# Designing a nanobody against an acidic helical surface

How do you hold on to a surface covered in carboxylates? Aspartate and glutamate are well solvated, and a binder that takes their water away has to offer something in return. Our site, on the RSAM target protein of the CGCGG family, poses this problem: it is mostly helical, with acidic side chains surrounding a few nonpolar ones.

Here is the target: MTSAHDHADENAEPVADDVHENSWSANLELPEHADDRDLLVEEAITAVERTASGYHVNLVTHEAHGHPSDSLYDELEAAFEDVEYEHVDQCGCGGHVVRVQV

And here is our starting nanobody: QVQLVESGGALVQPGGSLRLSCAASGFLARVALTRWYRQAPGKEREWVAGMLRSSGSTSYEDSVKGRFTISRDDARNTVYLQMNSLKPEDTAVYYCNVLIKGSYWGQGTQVTVSS

The two are predicted to dock like this:
Amino acid sequence: MTSAHDHADENAEPVADDVHENSWSANLELPEHADDRDLLVEEAITAVERTASGYHVNLVTHEAHGHPSDSLYDELEAAFEDVEYEHVDQCGCGGHVVRVQV
Amino acid sequence: QVQLVESGGALVQPGGSLRLSCAASGFLARVALTRWYRQAPGKEREWVAGMLRSSGSTSYEDSVKGRFTISRDDARNTVYLQMNSLKPEDTAVYYCNVLIKGSYWGQGTQVTVSS
Repeated sequence: MTSAHDHADENAEPVADDVHENSWSANLELPEHADDRDLLVEEAITAVERTASGYHVNLVTHEAHGHPSDSLYDELEAAFEDVEYEHVDQCGCGGHVVRVQV
Repeated sequence: QVQLVESGGALVQPGGSLRLSCAASGFLARVALTRWYRQAPGKEREWVAGMLRSSGSTSYEDSVKGRFTISRDDARNTVYLQMNSLKPEDTAVYYCNVLIKGSYWGQGTQVTVSS
């Protein structure tokens, strides 16, 4: 039996309205993100907004959109003042993890 | 520092239309993300529509798709929300929001849909 390898941090969550009073991982490698870079970008921005000060969010991006430095960093810097982020991992399936300190 | 002022809210009958405006004191051309939110009495503020500056891509909450259209006029530093086929459920205070090195909100404009 063969199975698809899961790209995401197993604890990664869909982006929702609730503010996280903890550090967390936002799942941006769902099927809808694969076909829609703009959705991925909007939800990345939202995930940062939904993270309380003093915590971080790991943005788990879809491989379809390449390295986050191609455009995502520029979007984060445009949206937020003095945003701090780092590329912390690339999942074995090709997605990337960007940690944003809030 | 960006200041936002919404206008265009009114009392309308079901099926009617309104165009909301959000005038900005800053340069909207540098805004990363422009959004409209609404808050009905006794409910939490909810996202309605968004527009990403880099691509011009628009997005909408499911209940307003096909009825509402977000747009932007950079020369006038104004964001619009065209609302058609209004329903009583659309009654709310509508807020403009922009992200440009931080999040900025207007004070809101009241839309009431009632017969």

Every structure and every effect on binding that follows is computed, and none is measured. Numbering runs sequentially along each chain, with no antibody scheme. Mutations are always in the binder, and each variant is compared with the parent, the best design up to that point.

At the outset, the binder's CDR1 meets target Glu42, Ile45, Glu49, Ala78 and Ala79. CDR2 lies around target Asp38, Val41, Glu42 and Glu75, while CDR3 follows the target's Glu77 to Glu81 stretch.

## CDR3 at the end of a helix

We begin with p.Lys101Tyr, and the variant scores far below the parent. The binder's lysine rests against target Glu77 and Glu81 and hydrogen-bonds to the Glu77 backbone, while its own main chain bonds to that of Ala78 and Ala79. With tyrosine, the model finds no reliable placement. A rigid, neutral ring is probably a poor substitute for a flexible cation between glutamates.

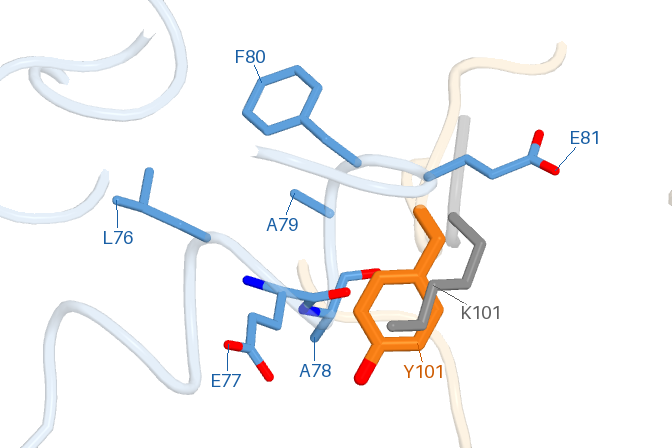
The p.Lys101Tyr variant is overlaid on the parent's pose near target Glu77 to Glu81, with the old side chain gray, the new one orange and target residues blue. Here and below, any dashes link polar atoms that lie close in one sampled model; the text follows the consensus of the predictions, so the two can differ.

## CDR2 around target Asp38 and Glu42

Next come p.Ser54His and p.Ser57Lys, a CDR2 pair that underperforms in silico. Histidine only grazes target Glu75, where serine makes a hydrogen bond. Lysine trades a hydrogen bond to target Asp38 for a salt bridge with Asp36. The binder also loses the packing of Leu33 on target Glu42 and of Leu52 on target Val41. So a new salt bridge need not make a better design, though we cannot apportion the blame.

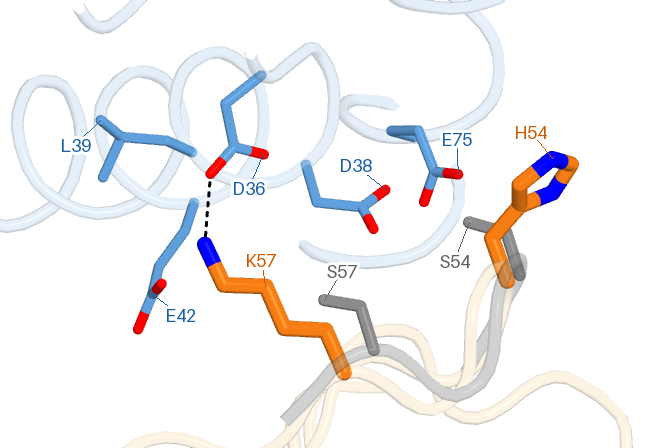
The mutations p.Ser54His and p.Ser57Lys are shown with target Asp36, Asp38, Glu42 and Glu75.

Combine p.Leu52Ser in CDR2 with p.Ser103Gln in CDR3, and the variant is much less likely to bind, by the model. In the parent, Leu52 lies on target Asp38 and Val41, whereas Ser103 just brushes target Glu49. The variant has no dependable pose. Lost nonpolar contact at 52 is the natural suspect, but the mutations are not separated.

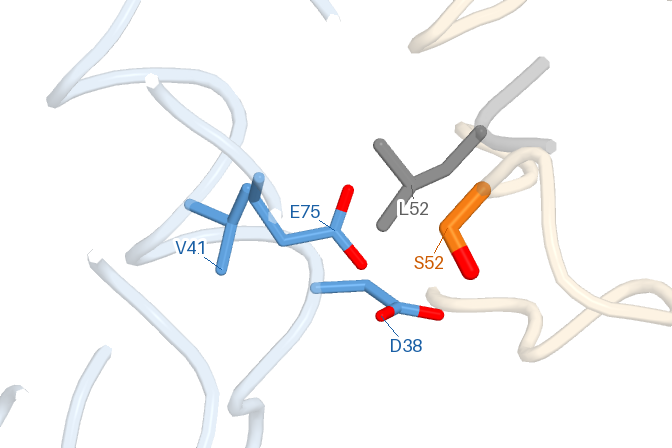
Here p.Leu52Ser appears beside target Asp38, Val41 and Glu75.

On its own, p.Ser57Leu scores far below the parent. Serine nestles against target Asp38 and hydrogen-bonds to it; with leucine, the complex is no longer predicted with confidence. We can infer that a bulky hydrocarbon shields the carboxylate from water without giving it a partner.

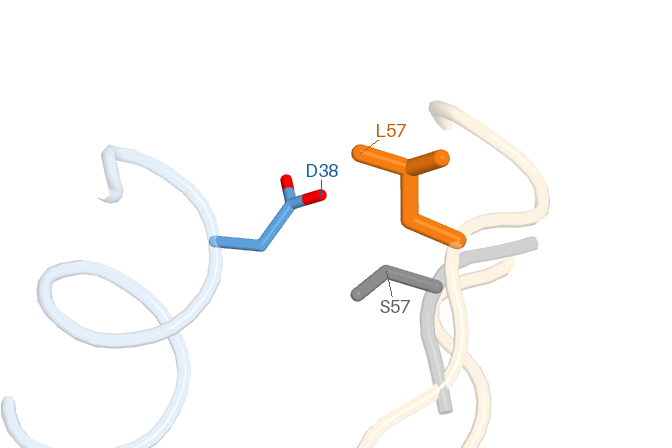
This view shows p.Ser57Leu next to target Asp38.

With p.Gly50Leu and p.Leu52Pro together, the variant underperforms badly in silico. The binder's Gly50 only skims target Glu42, and Leu52 covers target Asp38 and Val41. No convincing pose survives the change. Added bulk at 50, a constrained backbone at 52, or both could disturb CDR2.

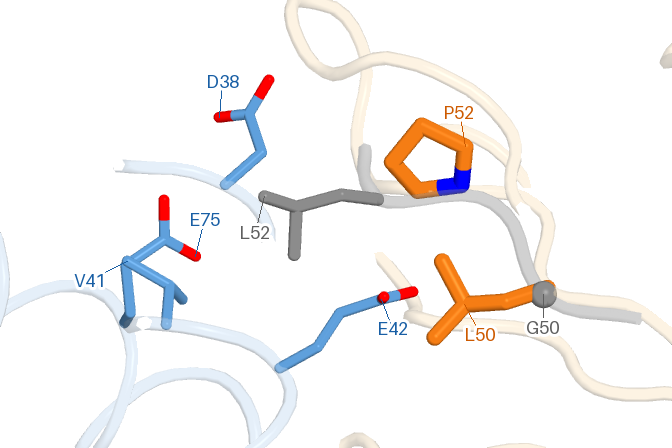
The variant with p.Gly50Leu and p.Leu52Pro is overlaid on the parent's pose near target Asp38, Val41, Glu42 and Glu75.

Now take p.Ala29Ser in CDR1 with p.Ser59Phe in CDR2, which outperforms the parent in silico. Position 29 has no persistent target contact either way. At 59, a hydrogen bond to target Glu42 gives way to a ring lying across Asp38, Leu39 and Glu42. Acidic side chains have methylene groups too, and with leucine these can form a nonpolar shelf. That is the likelier source of the gain, although neither mutation is tested alone. Both go forward in the new parent.

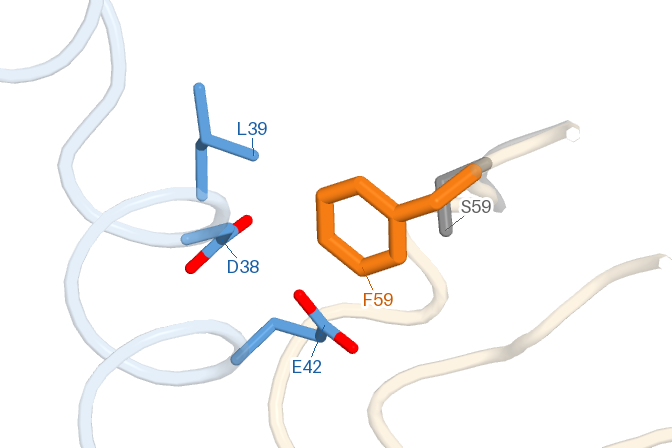
The mutation p.Ser59Phe is drawn with target Asp38, Leu39 and Glu42.

Pairing p.Leu33Phe in CDR1 with p.Ser57Asn gives a variant that scores below this parent. Phenylalanine sits on target Glu42 and Ile45, as leucine does. Asparagine stays against target Asp38 but lacks serine's hydrogen bond. That missing bond may matter, though either mutation could be responsible.

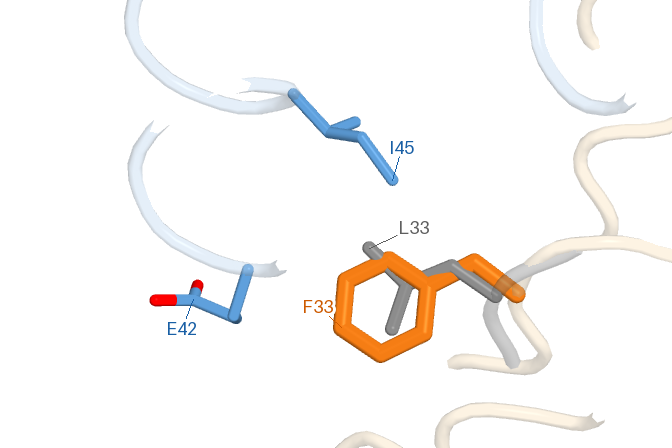
Here p.Leu33Phe is seen with target Glu42 and Ile45.

Add a single hydroxyl, p.Phe59Tyr, and the design is far less likely to bind, by the model. Tyrosine keeps the packing on target Asp38 and Leu39 and gains hydrogen bonds to Asp36 and the Leu39 backbone, but it leaves Glu42. Perhaps satisfying the hydroxyl pulls the ring off its shelf, and the new bonds do not repay the cost.

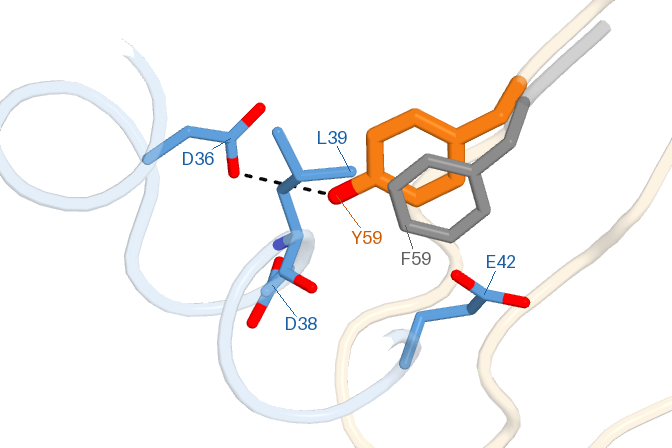
The mutation p.Phe59Tyr is shown among target Asp36, Asp38, Leu39 and Glu42.

## The CDR3 backbone and contacts along the helices

The combination of p.Phe59Leu and p.Gly102Pro scores far below the parent. Leucine keeps phenylalanine's partners. Proline, which has no amide hydrogen, loses glycine's main-chain bond to target Ala79. Binder Ala32, Leu99 and Lys101 lose packing on target Ala78, Ala79 and Glu77, respectively, and Leu99 now meets target Phe80. Binder Arg35 gains a hydrogen bond to target Thr46 but approaches the like charge of target Arg50. The rearrangement points toward proline without clearing leucine.

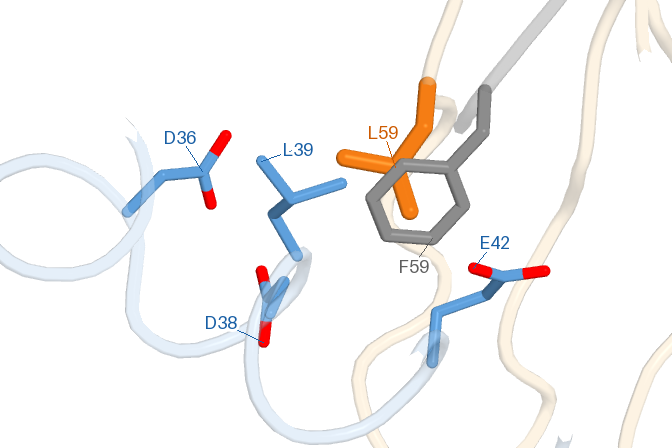
This view places p.Phe59Leu among target Asp36, Asp38, Leu39 and Glu42.

Changing only that glycine, p.Gly102Tyr, gives a variant that underperforms severely in silico. The main-chain bond to target Ala79 again disappears. Binder Lys101 loses its packing on target Glu77 and its backbone bond to Ala78, and binder Ala32 also leaves Ala78. Binder Leu99 gains contact with target Ile45, and binder Tyr37 bonds to target Arg50, which again lies close to binder Arg35. Glycine seems to allow a close backbone approach that a side chain disrupts.

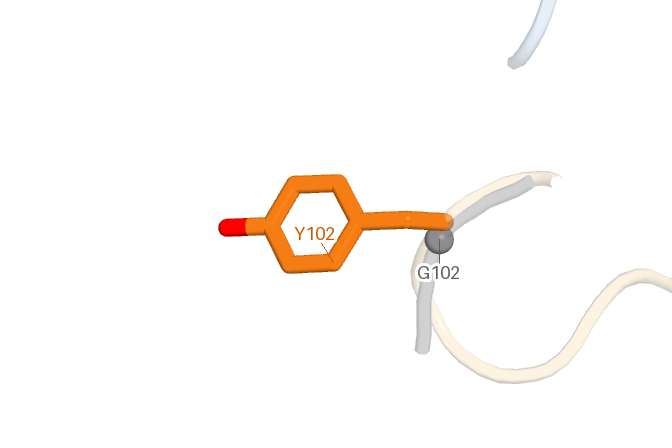
For p.Gly102Tyr, the parent binder is overlaid on the variant's pose, with no target residue near enough to draw.

Reverse a charge in CDR1 with p.Arg35Glu, and the variant is much less likely to bind, by the model. Arginine forms a salt bridge with target Glu49, while the glutamate variant cannot be placed reliably. Attraction presumably becomes repulsion.

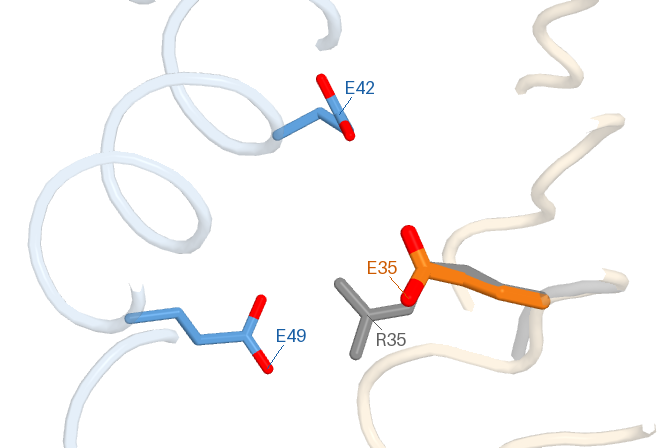
The p.Arg35Glu variant is overlaid on the parent's pose near target Glu42 and Glu49.

Together, p.Leu33Phe and p.Phe59Val score far below the parent. The original residues both lean on target Glu42, with Leu33 also reaching Ile45 and Phe59 reaching Asp38 and Leu39. This variant has no trustworthy pose. Short, branched valine may be unable to span the shelf, but its effect is entangled with the change at 33.

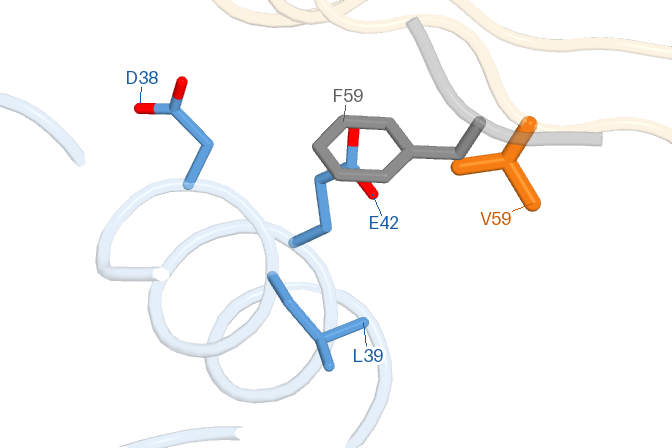
Here p.Phe59Val appears with target Asp38, Leu39 and Glu42.

We return to p.Leu52Pro, now alone, and it underperforms heavily in silico. Proline touches target Asp38 but not Val41. Binder Ser54 loses its hydrogen bond to target Glu75, which forms a salt bridge with binder Arg53 instead, and binder Lys101 slips off target Glu81. Leucine appears both to reach the valine and to keep CDR2 properly seated.

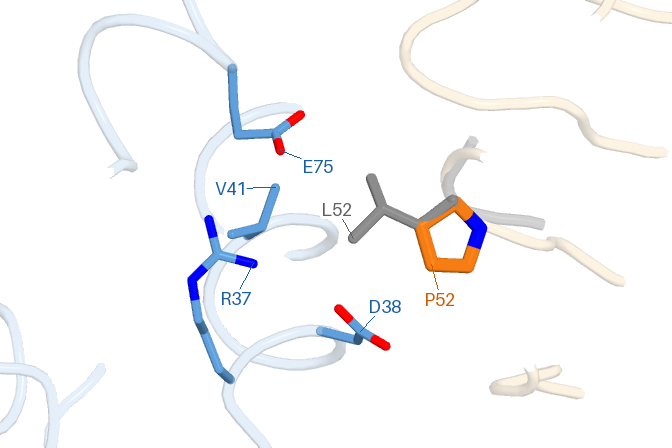
The mutation p.Leu52Pro is drawn with target Arg37, Asp38, Val41 and Glu75.

Removing a side chain with p.Lys101Gly leaves the design far less likely to bind, by the model. The main-chain bonds to target Ala78 and Ala79 remain, but the contacts with Glu77 and Glu81 go. Backbone pairing therefore seems insufficient. Taken with the tyrosine variant, this suggests a need for lysine's reach, its charge, or both.

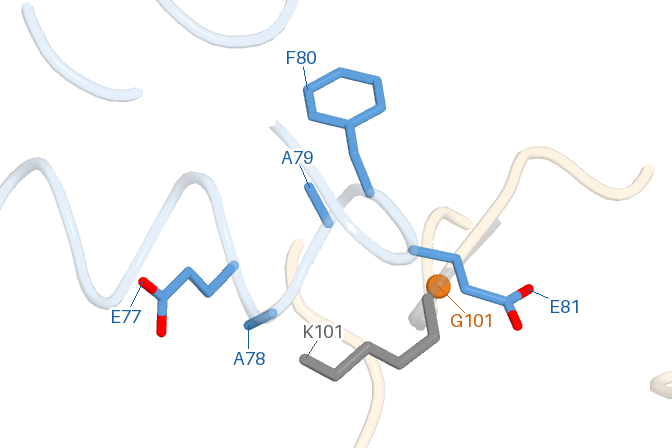
This view shows p.Lys101Gly beside target Glu77 to Glu81.

## CDR1 and CDR2 near target Val41, Glu42 and Ile45

With p.Leu33Tyr, the variant scores above the parent. Tyrosine retains leucine's packing on target Glu42 and Ile45 and adds a hydrogen bond to Glu42. The likely advantage is that the carboxylate gains a partner at no cost in packing, something phenylalanine's side chain cannot offer. Compare position 59, where tyrosine's new bonds come with a lost contact. Tyr33 joins the parent.

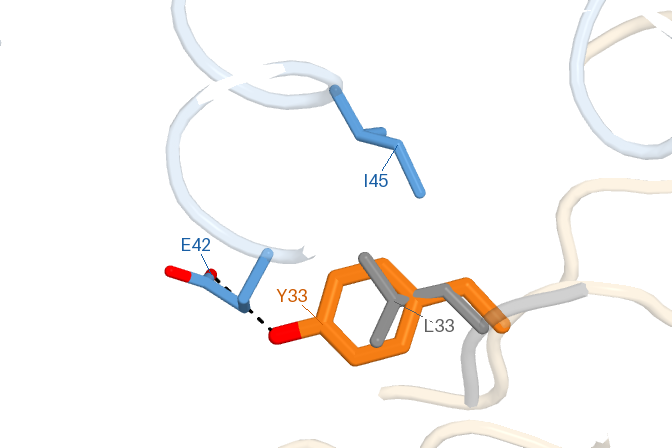
The mutation p.Leu33Tyr is shown with target Glu42 and Ile45.

In CDR2, p.Arg53Ser makes the design more likely to bind, by the model. Neither arginine nor serine keeps a regular contact with the target, so the contacts do not explain the gain. Notice, though, that removing a positive charge can be favorable even against an acidic site. Ser53 is carried forward.

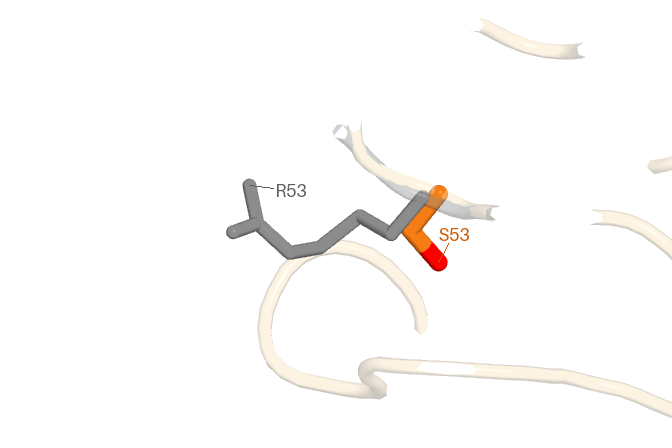
Here p.Arg53Ser is shown with no target residue close enough to draw.

The pair p.Leu52Ile and p.Phe59His underperforms the parent by a wide margin in silico. Isoleucine keeps target Asp38 but misses Val41. Histidine retains phenylalanine's packing partners and adds hydrogen bonds to target Asp36 and Glu42. The lost valine contact echoes proline at 52, and burying a more polar ring may also be costly, but we cannot separate the two.

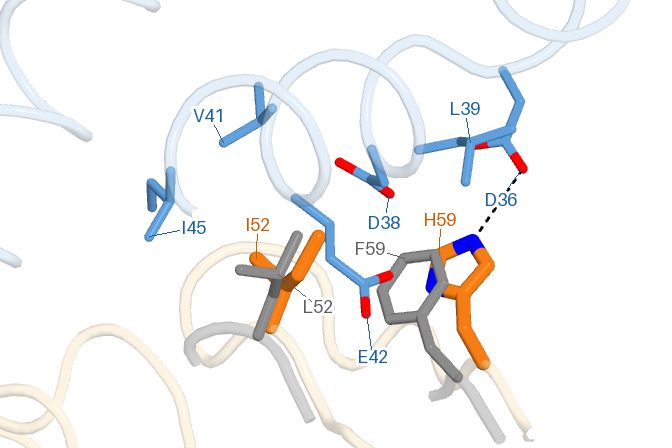
The mutations p.Leu52Ile and p.Phe59His appear with target Asp36, Asp38, Leu39, Val41, Glu42 and Ile45.

## CDR3 against target Ala79

Put a flexible side chain at 102 with p.Gly102Met, and the variant scores far below the parent. Glycine bonds to the main chain of target Ala79, whereas methionine leaves the model without a settled pose. With proline and tyrosine also disfavored, this position probably needs glycine's small size or backbone freedom.

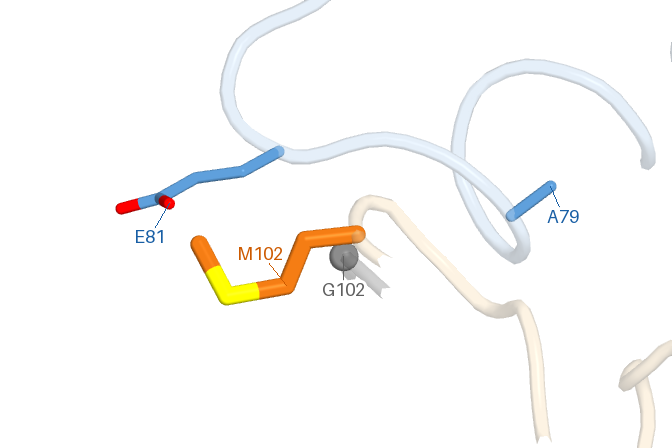
The p.Gly102Met variant is overlaid on the parent's pose near target Ala79 and Glu81.

## What this target wants from a binder

The best design carries p.Ala29Ser, p.Leu33Tyr, p.Arg53Ser and p.Ser59Phe. It is far more likely to bind than the starting nanobody, by the model, and its interface is predicted with confidence.

Its sequence is: QVQLVESGGALVQPGGSLRLSCAASGFLSRVAYTRWYRQAPGKEREWVAGMLSSSGSTFYEDSVKGRFTISRDDARNTVYLQMNSLKPEDTAVYYCNVLIKGSYWGQGTQVTVSS

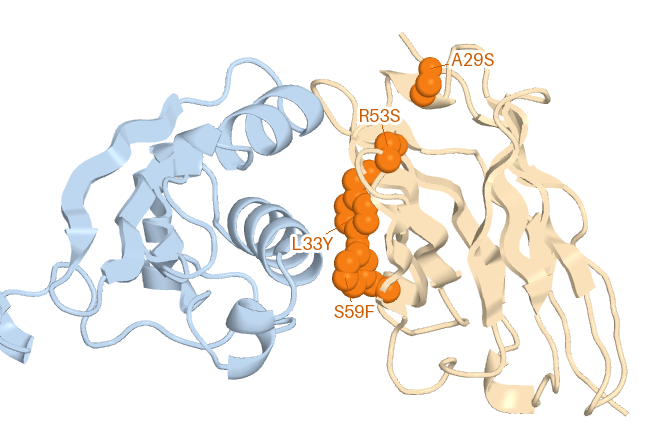
The whole final complex is shown with the target pale blue, the binder pale orange and the side chains that differ from the start as orange spheres.

The predictions favor covering the nonpolar parts of this surface while giving nearby carboxylates well-placed partners. On the binder, that means Leu52 reaching target Val41, Phe59 spanning target Asp38, Leu39 and Glu42, and Tyr33 lying on target Ile45 while bonding to Glu42. Small hydroxyl side chains supply further bonds: binder Ser55 and Ser57 to target Asp38, and binder Ser54 to target Glu75.

Positive charge is favored where it has a definite partner, with binder Arg35 at target Glu49 and binder Lys101 at target Glu77. At 53, which has no steady partner, serine is preferred to arginine. The binder's Lys101 and Gly102 pair their backbone with the target's around Ala78 and Ala79, with binder Ala32 and Leu99 packing alongside.

The predictions argue against an acid at 35, nonpolar bulk at 57, proline at 52, a hydroxyl on the ring at 59, and replacing Lys101 or Gly102. Across this site, they favor a new hydrogen bond when the existing packing survives, and even then the bond is no guarantee of a better design.